# A minibinder against a ClpX-type ZB domain-containing protein

The surface covered by this binder has two parts. One is a helical face of aromatic, polar and methionine side chains; the other is a pair of loops offering acidic groups and exposed backbone. Both belong to a ClpX-type ZB domain-containing protein from Bacilli, and the sequence shown may be only one domain of it.

Target: MNNELAGLYECFNKDGIALFTDKLIEFINKYEYVFSKFVFKDTLEAIKKFDSIDFYLGTSEDNLEAMVFHYSGQMKKATEEEICYNVIHLIWDIATFMTQEVCPSCQDENLKIASSIDGTKIYKTCDNCLITILNNEFIDRPQEMISATKEQVNKIV

Starting binder, 91 residues: MSLKETVEKLIKEKNQKELRKYLEELIKQHGPDEAADLAEEILDIIEEYIKKNGDKISPDQKMVIAIALRYLGRMFPIYKKKIDKLLEMLQ

Predicted complex (target, then binder):
Amino acid sequence: MNNELAGLYECFNKDGIALFTDKLIEFINKYEYVFSKFVFKDTLEAIKKFDSIDFYLGTSEDNLEAMVFHYSGQMKKATEEEICYNVIHLIWDIATFMTQEVCPSCQDENLKIASSIDGTKIYKTCDNCLITILNNEFIDRPQEMISATKEQVNKIV
Amino acid sequence: MSLKETVEKLIKEKNQKELRKYLEELIKQHGPDEAADLAEEILDIIEEYIKKNGDKISPDQKMVIAIALRYLGRMFPIYKKKIDKLLEMLQ
């Protein structure tokens, strides 16, 4: 598990972001019995079905390259929980559209577009301060949010 | 000025942008292994600050600390458990 993930990160430059993302989804499916210990069931089932073509990129290829280079050594010694956390967070960074709207709370990062698991609610949320906005109102952060698809983002922007 | 003095000053000044920028520059200037050692030291500084100041930490200072902790958690998955504990203590 550890060395396989570190190997995926080390191959990022060869693979590029689309193939890398697909390989991360395959890794999640291969180790589902591990991920199910640390990821909510409905969130995991949704992520397992992600196809990179359905999402706008949430980060640049250069930024992602720097991040996976930084992570690869840590993954060799990471616990199962730390691996699952890193992989799920990395999928979020790749697949979650970042708007040009600045977070009204921290003023430091732009809001991202997320979806409820059933796709009926579309949120704006900040990775720094975790504020969450639904229908222009601040709400308590939902326990489960996933990346919004291109189709969902296009309905809001 | 020491690492401890700098981190504590930036928390007291309630300047989340400057603290995050300072951490980003420190991480950028080092290889991954040395950066992980610095991050652990910074987490220990933050833990001591939370324990020492307790309820006297203002809401704005709590936001500065929380943003820094989330950034470090994103950069250093191996410290997730410690960072989750610190975020709980901060409440």

All structures and effects described here are computed predictions, untested by experiment.

In the starting design, which is the first lead, binder Gln16, Lys17 and Arg20 meet the target loop from Cys106 to Glu109, while Ile67 and Arg70 meet target Asn128. Binder residues 74 to 80 cross the helical face. Each variant is made from the current lead, the best design so far, and compared with it. Substitutions are always in the binder.

## Arg74Trp/Phe76His

As a result of Arg74Trp/Phe76His, much predicted affinity is lost. Arg74, in the binder's fourth helix, forms a salt bridge with target Asp127. Tryptophan keeps the backbone hydrogen bond to target Tyr71 and bonds to Asp93, but cannot supply the charge. In the following loop, His76 only grazes target His70, against which phenylalanine rests. Either change could be responsible.

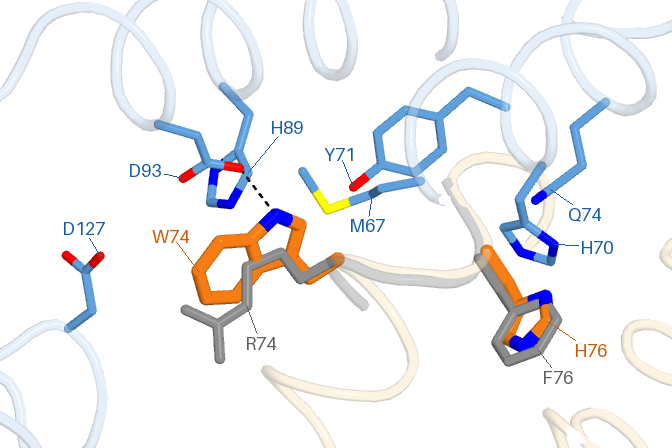
Arg74Trp/Phe76His near target His70, Tyr71, Asp93 and Asp127, with old side chains gray, new ones orange and target residues blue. Each close-up shows one of several predicted models, with close polar atoms joined by dashes; the text counts only contacts that most of the models share.

## Arg74Ser/Lys80Pro

In comparison to the current lead, the binder carrying Arg74Ser/Lys80Pro shows a large loss of predicted affinity. No reliable binding mode emerges. The substitutions remove the cations that pair with target Asp127 and Glu81, and proline may also distort the binder's fifth helix.

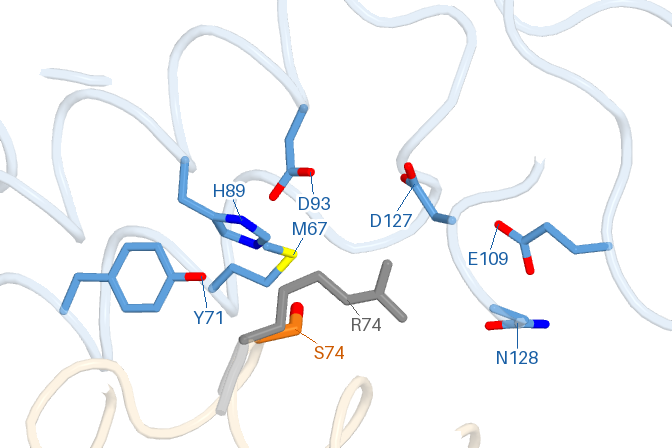
Arg74Ser beside target Tyr71, His89, Asp93 and Asp127.

## Pro32Gln/Pro77Ser

The expected consequence of Pro32Gln/Pro77Ser is preserved binding. Gln32, in the third helix, hydrogen-bonds to target Ser72 and the backbone of Phe69, where proline makes only glancing contact. In the loop, Ser77 gives up proline's contacts with target Tyr71 and Met75 but bonds to Gln74 and Asn86. Polar gains may offset nonpolar losses, and the lead stays unchanged.

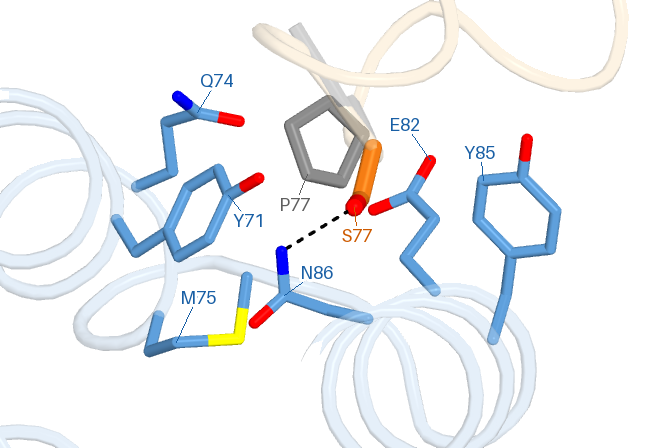
Pro77Ser among target Tyr71, Gln74, Met75, Tyr85 and Asn86.

## Arg70Lys/Phe76Tyr

The Arg70Lys/Phe76Tyr mutant should bind far less avidly than the current lead. Arg70, in the fourth helix, hydrogen-bonds to the backbone of target Asn128 and lies against Leu130. Lysine keeps the bond but leaves Leu130, and binder Gln16 loses its bond to target Cys106. Tyr76 still meets target His70, so suspicion falls on position 70, although this pair cannot settle the matter.

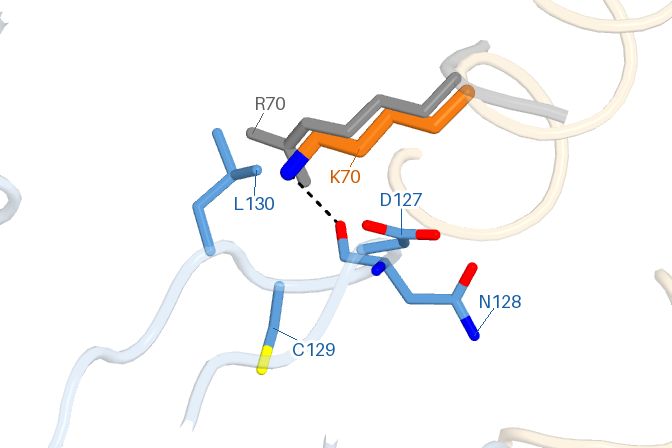
Arg70Lys beside target Asn128 and Leu130.

## Arg70Val/Arg74Leu

When Arg70Val/Arg74Leu is introduced, predicted binding is greatly weakened. The binder finds no dependable position on the target. Aliphatic side chains can reproduce neither the hydrogen bond to target Asn128 nor the salt bridge to Asp127, which plausibly leaves this polar loop without partners.

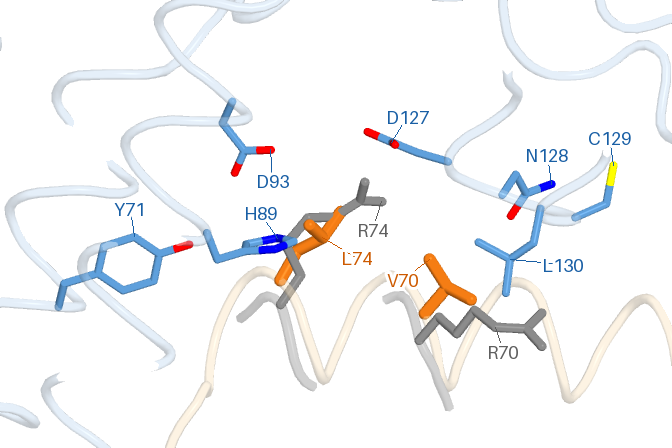
Arg70Val/Arg74Leu facing target Tyr71, Asp127, Asn128 and Leu130.

## Arg20Asn/Ile78Trp

As a result of Arg20Asn/Ile78Trp, computed affinity falls sharply. The geometry of the complex becomes uncertain. Arg20, in the second helix, links target Glu109 and Asn128, a task for which asparagine is probably too short and lacks the charge. Tryptophan may also crowd the place where loop residue Ile78 meets target Gln74.

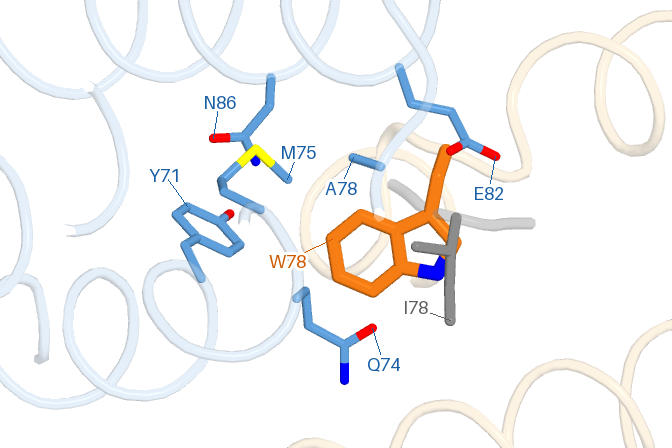
Ile78Trp near target Gln74, Met75, Ala78 and Glu82.

## Gln16Pro/Asn53Tyr

Compared with the current lead, the binder carrying Gln16Pro/Asn53Tyr shows a loss of predicted affinity. Gln16 hydrogen-bonds to the backbone of target Cys106 and touches Asp108, whereas proline holds no lasting contact. Position 53, in the third helix, stays clear of the target with either residue, making the lost glutamine the likelier cause.

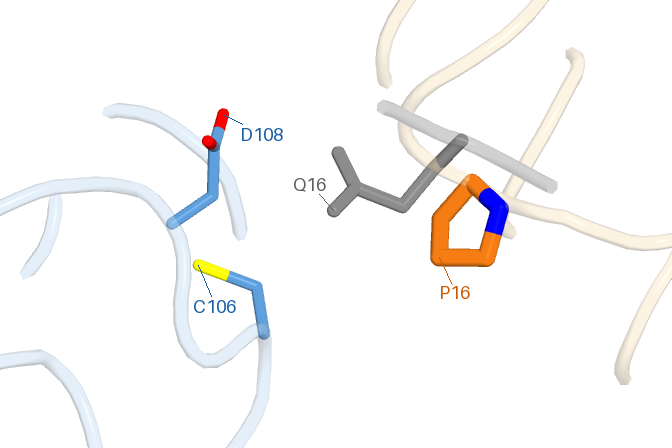
Gln16Pro beside target Cys106 and Asp108.

## Lys17Phe/Ile78Val

The predicted consequence of Lys17Phe/Ile78Val is much weaker binding. The model cannot place this binder with confidence. Phenylalanine puts a bulky nonpolar ring where Lys17 meets target Asp108, and valine shortens the side chain facing target Gln74. Their separate costs are unknown.

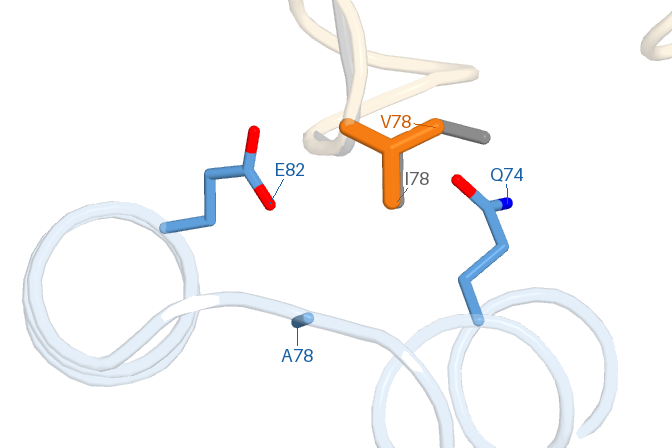
Ile78Val near target Gln74, Ala78 and Glu82.

## Lys17Glu/Arg20Asp

The Lys17Glu/Arg20Asp mutant should bind far less avidly than the current lead. No convincing complex forms in the model. Both substitutions reverse a positive charge opposite target Asp108 and Glu109, so repulsion, together with the loss of the Arg20 salt bridge, is a natural explanation.

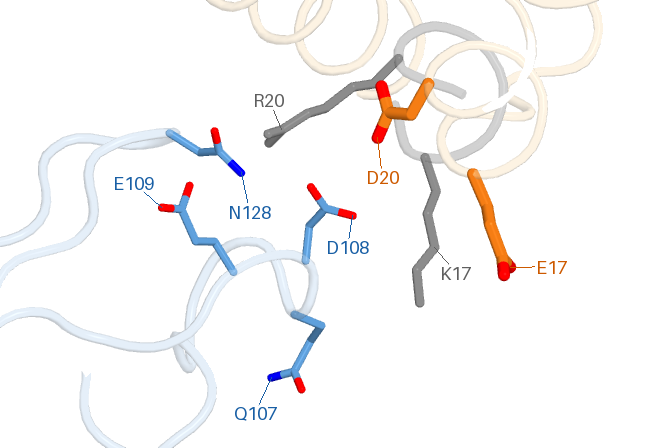
Lys17Glu/Arg20Asp opposite target Asp108, Glu109 and Asn128.

## Pro77Asp/Ile78Thr

When Pro77Asp/Ile78Thr is introduced, modelled binding is severely weakened. The binder's placement is again unresolved. Pro77 normally nestles among target Tyr71, Met75 and Asn86. Since serine is tolerated there in an earlier pair, losing proline seems an insufficient explanation. A negative charge near target Glu82, or the smaller, more polar residue at 78, may matter more.

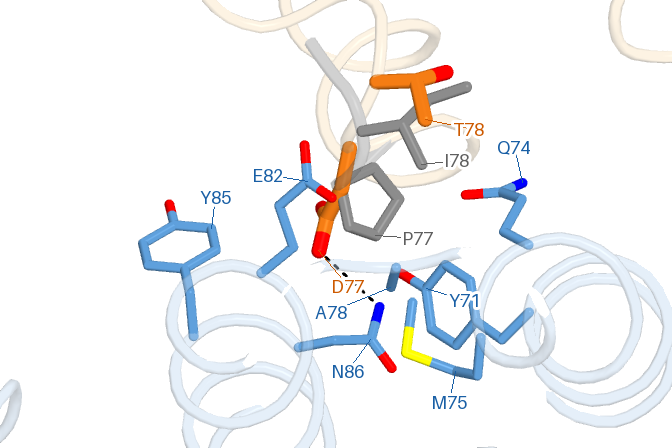
Pro77Asp/Ile78Thr against target Tyr71, Gln74, Met75, Glu82 and Asn86.

## Arg70Lys

As a result of Arg70Lys alone, a great deal of predicted affinity is lost. Lysine again bonds to the backbone of target Asn128 without reaching Leu130. Binder Gln16 and Arg20 also lose their hydrogen bonds to target Cys106 and Asn128. Charge is therefore not enough: arginine's longer reach and flat guanidinium group appear to support the surrounding network.

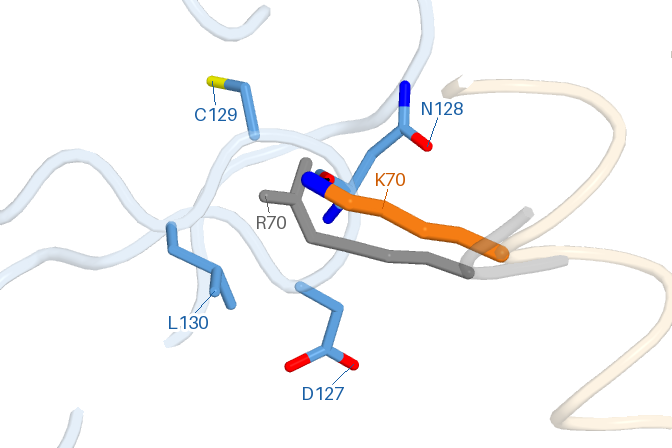
Arg70Lys alongside target Asp127, Asn128, Cys129 and Leu130.

## Gly31Glu/Arg74Lys

In comparison to the current lead, the binder carrying Gly31Glu/Arg74Lys shows a gain in predicted affinity. Lys74 keeps the backbone bond to target Tyr71 and pairs with Asp93 instead of Asp127. Glu31, in a loop, merely brushes target Phe69. Binder Pro32, Met75 and Ile78 gain contacts with target His70, Met67 and Ala78, respectively, while Phe76 leaves His70. The binder seems to settle differently on the helical face, though neither substitution can be credited alone. Both are carried forward.

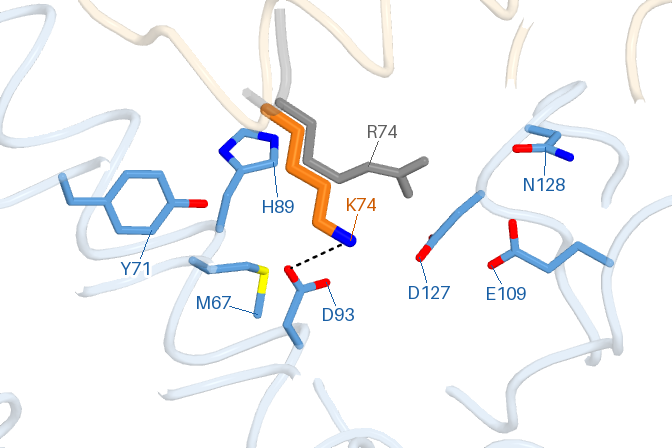
Arg74Lys near target Tyr71, Asp93 and Asp127.

## Arg70Asn

The expected consequence of Arg70Asn is weakened binding. Like lysine, asparagine keeps the hydrogen bond to the backbone of target Asn128 but misses Leu130. Binder Arg20 gains a salt bridge with target Asp108 yet releases Asn128, and Lys80 loses its bridge to target Glu81. The backbone bond apparently accounts for only part of arginine's contribution.

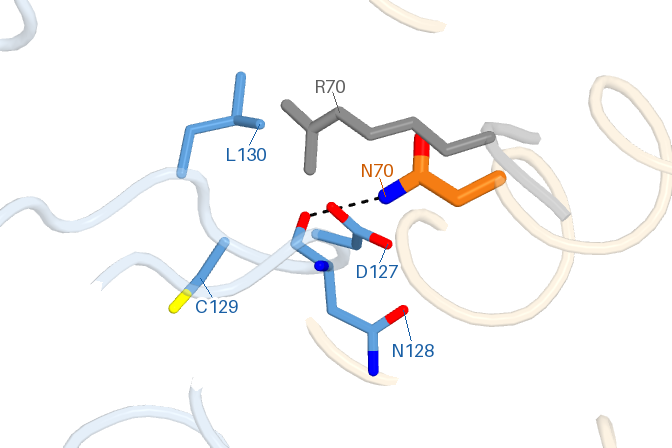
Arg70Asn next to target Asn128 and Leu130.

## Gly73Leu

The Gly73Leu mutant should bind more avidly than the current lead. Glycine, in the fourth helix, scarcely reaches target Tyr85, whereas leucine lies against it. The added side chain probably buries aromatic surface, and leucine also suits a helix better than glycine does. This variant becomes the lead.

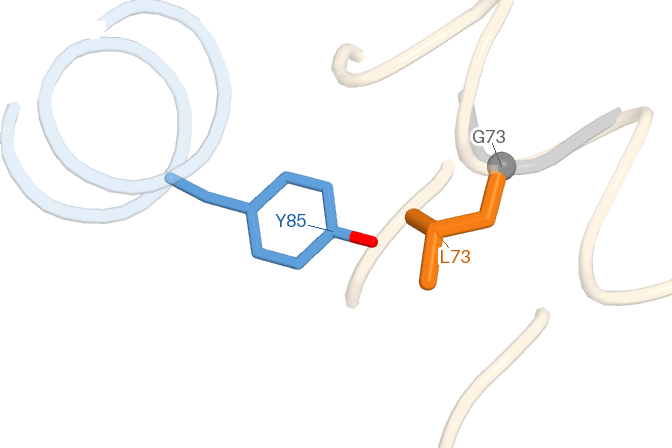
Gly73Leu beside target Tyr85.

## Lys74Phe/Pro77Ile

When Lys74Phe/Pro77Ile is introduced, predicted binding is greatly weakened. Phe74 touches target Met67 and Asp93 but cannot form the salt bridge. Ile77 leaves target Tyr71 and Met75 for Glu82 and Tyr85, and binder Pro32 and Ile78 lose their contacts with target His70 and Ala78. Every uncharged replacement at 74 so far accompanies a large loss, suggesting a need for a cation, although each comes with a second substitution.

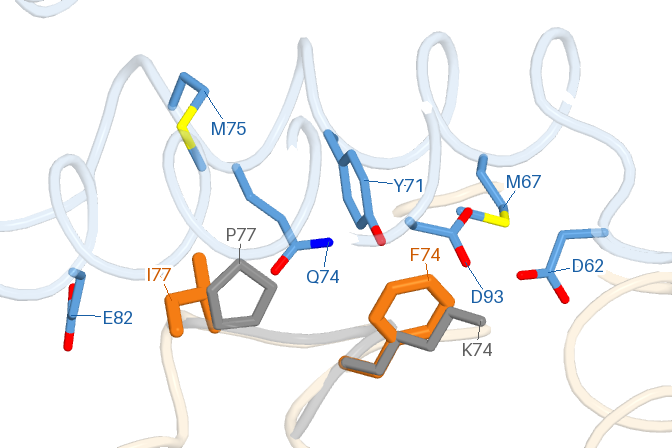
Lys74Phe/Pro77Ile among target Met67, Tyr71, Met75, Glu82 and Asp93.

## Lys17Ser/Met75Trp

As a result of Lys17Ser/Met75Trp, predicted affinity is gained. At the end of the fourth helix, Trp75 retains methionine's contacts with target Met67, His70 and Gln74 and extends to Asn63 and Ala66. Binder Glu24 and Lys28 now hydrogen-bond to target Asn63, and Lys74 switches from target Asp93 to Glu61. Ser17 largely withdraws from target Asp108. The broad indole ring is the more plausible source of the gain, but is not tested alone. Both substitutions enter the lead.

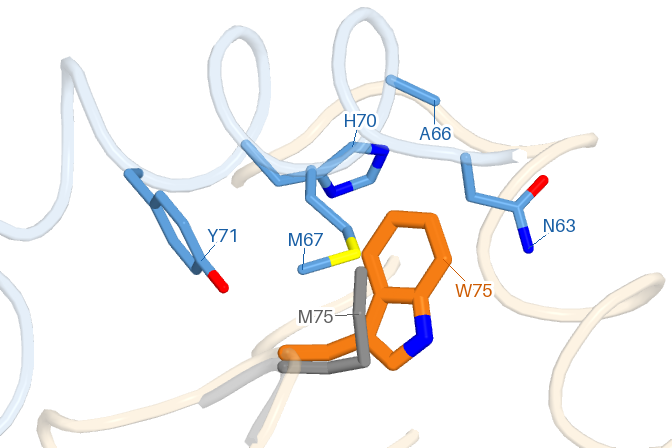
Met75Trp against target Asn63, Ala66, Met67 and His70.

## Lys28Tyr/Arg70Ala

Compared with the current lead, the binder carrying Lys28Tyr/Arg70Ala shows a large loss of predicted affinity. Ala70 touches target Asn128 and Leu130 but offers no side-chain hydrogen bond. Tyr28, in the second helix, loses lysine's bond to target Asn63, as does binder Glu24. Binder Gln16 and Leu73 also release target Cys106 and Tyr85. Both parts of the interface suffer, and either substitution may contribute.

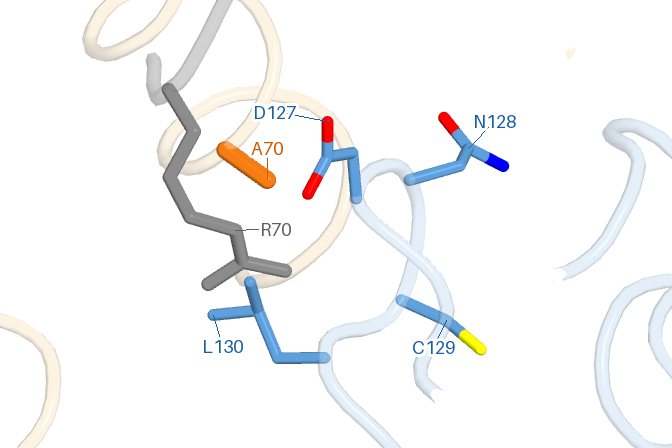
Arg70Ala facing target Asn128 and Leu130.

## The resulting design

The best design combines Lys17Ser/Gly31Glu/Gly73Leu/Arg74Lys/Met75Trp. It is predicted to bind far better than the starting binder, with a confidently modelled interface.

Final binder: MSLKETVEKLIKEKNQSELRKYLEELIKQHEPDEAADLAEEILDIIEEYIKKNGDKISPDQKMVIAIALRYLLKWFPIYKKKIDKLLEMLQ

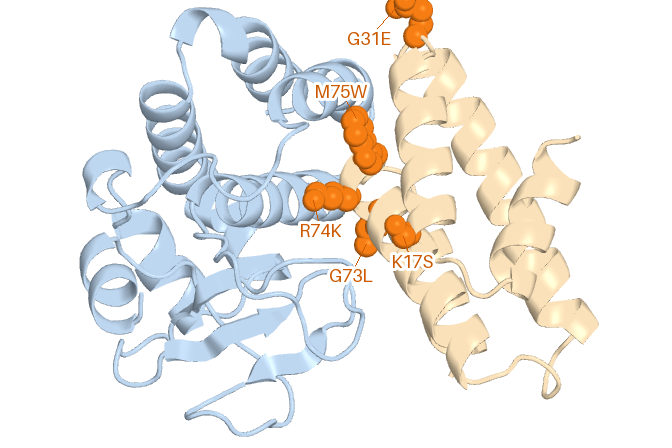
The final complex, with the target pale blue, the binder pale orange and side chains that differ from the start shown as orange spheres.

## What this target asks of a binder

At the target's loops, the predictions favor long hydrogen-bond donors. The clearest case is binder Arg70, the only residue tried there that both bonds to the backbone of target Asn128 and contacts Leu130. Binder Arg20 suits target Asp108, Glu109 and Asn128, and Gln16 suits the backbone of target Cys106. Binder position 17 can do without its charge, at least alongside Trp75.

On the helical face, the predictions favor well-placed nonpolar bulk: binder Leu73 against target Tyr85, Trp75 across target Asn63, Ala66, Met67 and His70, and Pro77 and Ile78 around target Gln74. Polar contacts border this patch, with binder Lys74 reaching a target carboxylate, Lys80 pairing with target Glu81, and Glu24 and Lys28 bonding to target Asn63.

The predictions argue against replacing binder Arg70, even with lysine. With less certainty, because the evidence comes from paired substitutions, they also disfavor acidic residues opposite the target's acidic loop, uncharged residues at binder position 74, proline at 16 or 80, and departures from isoleucine at 78.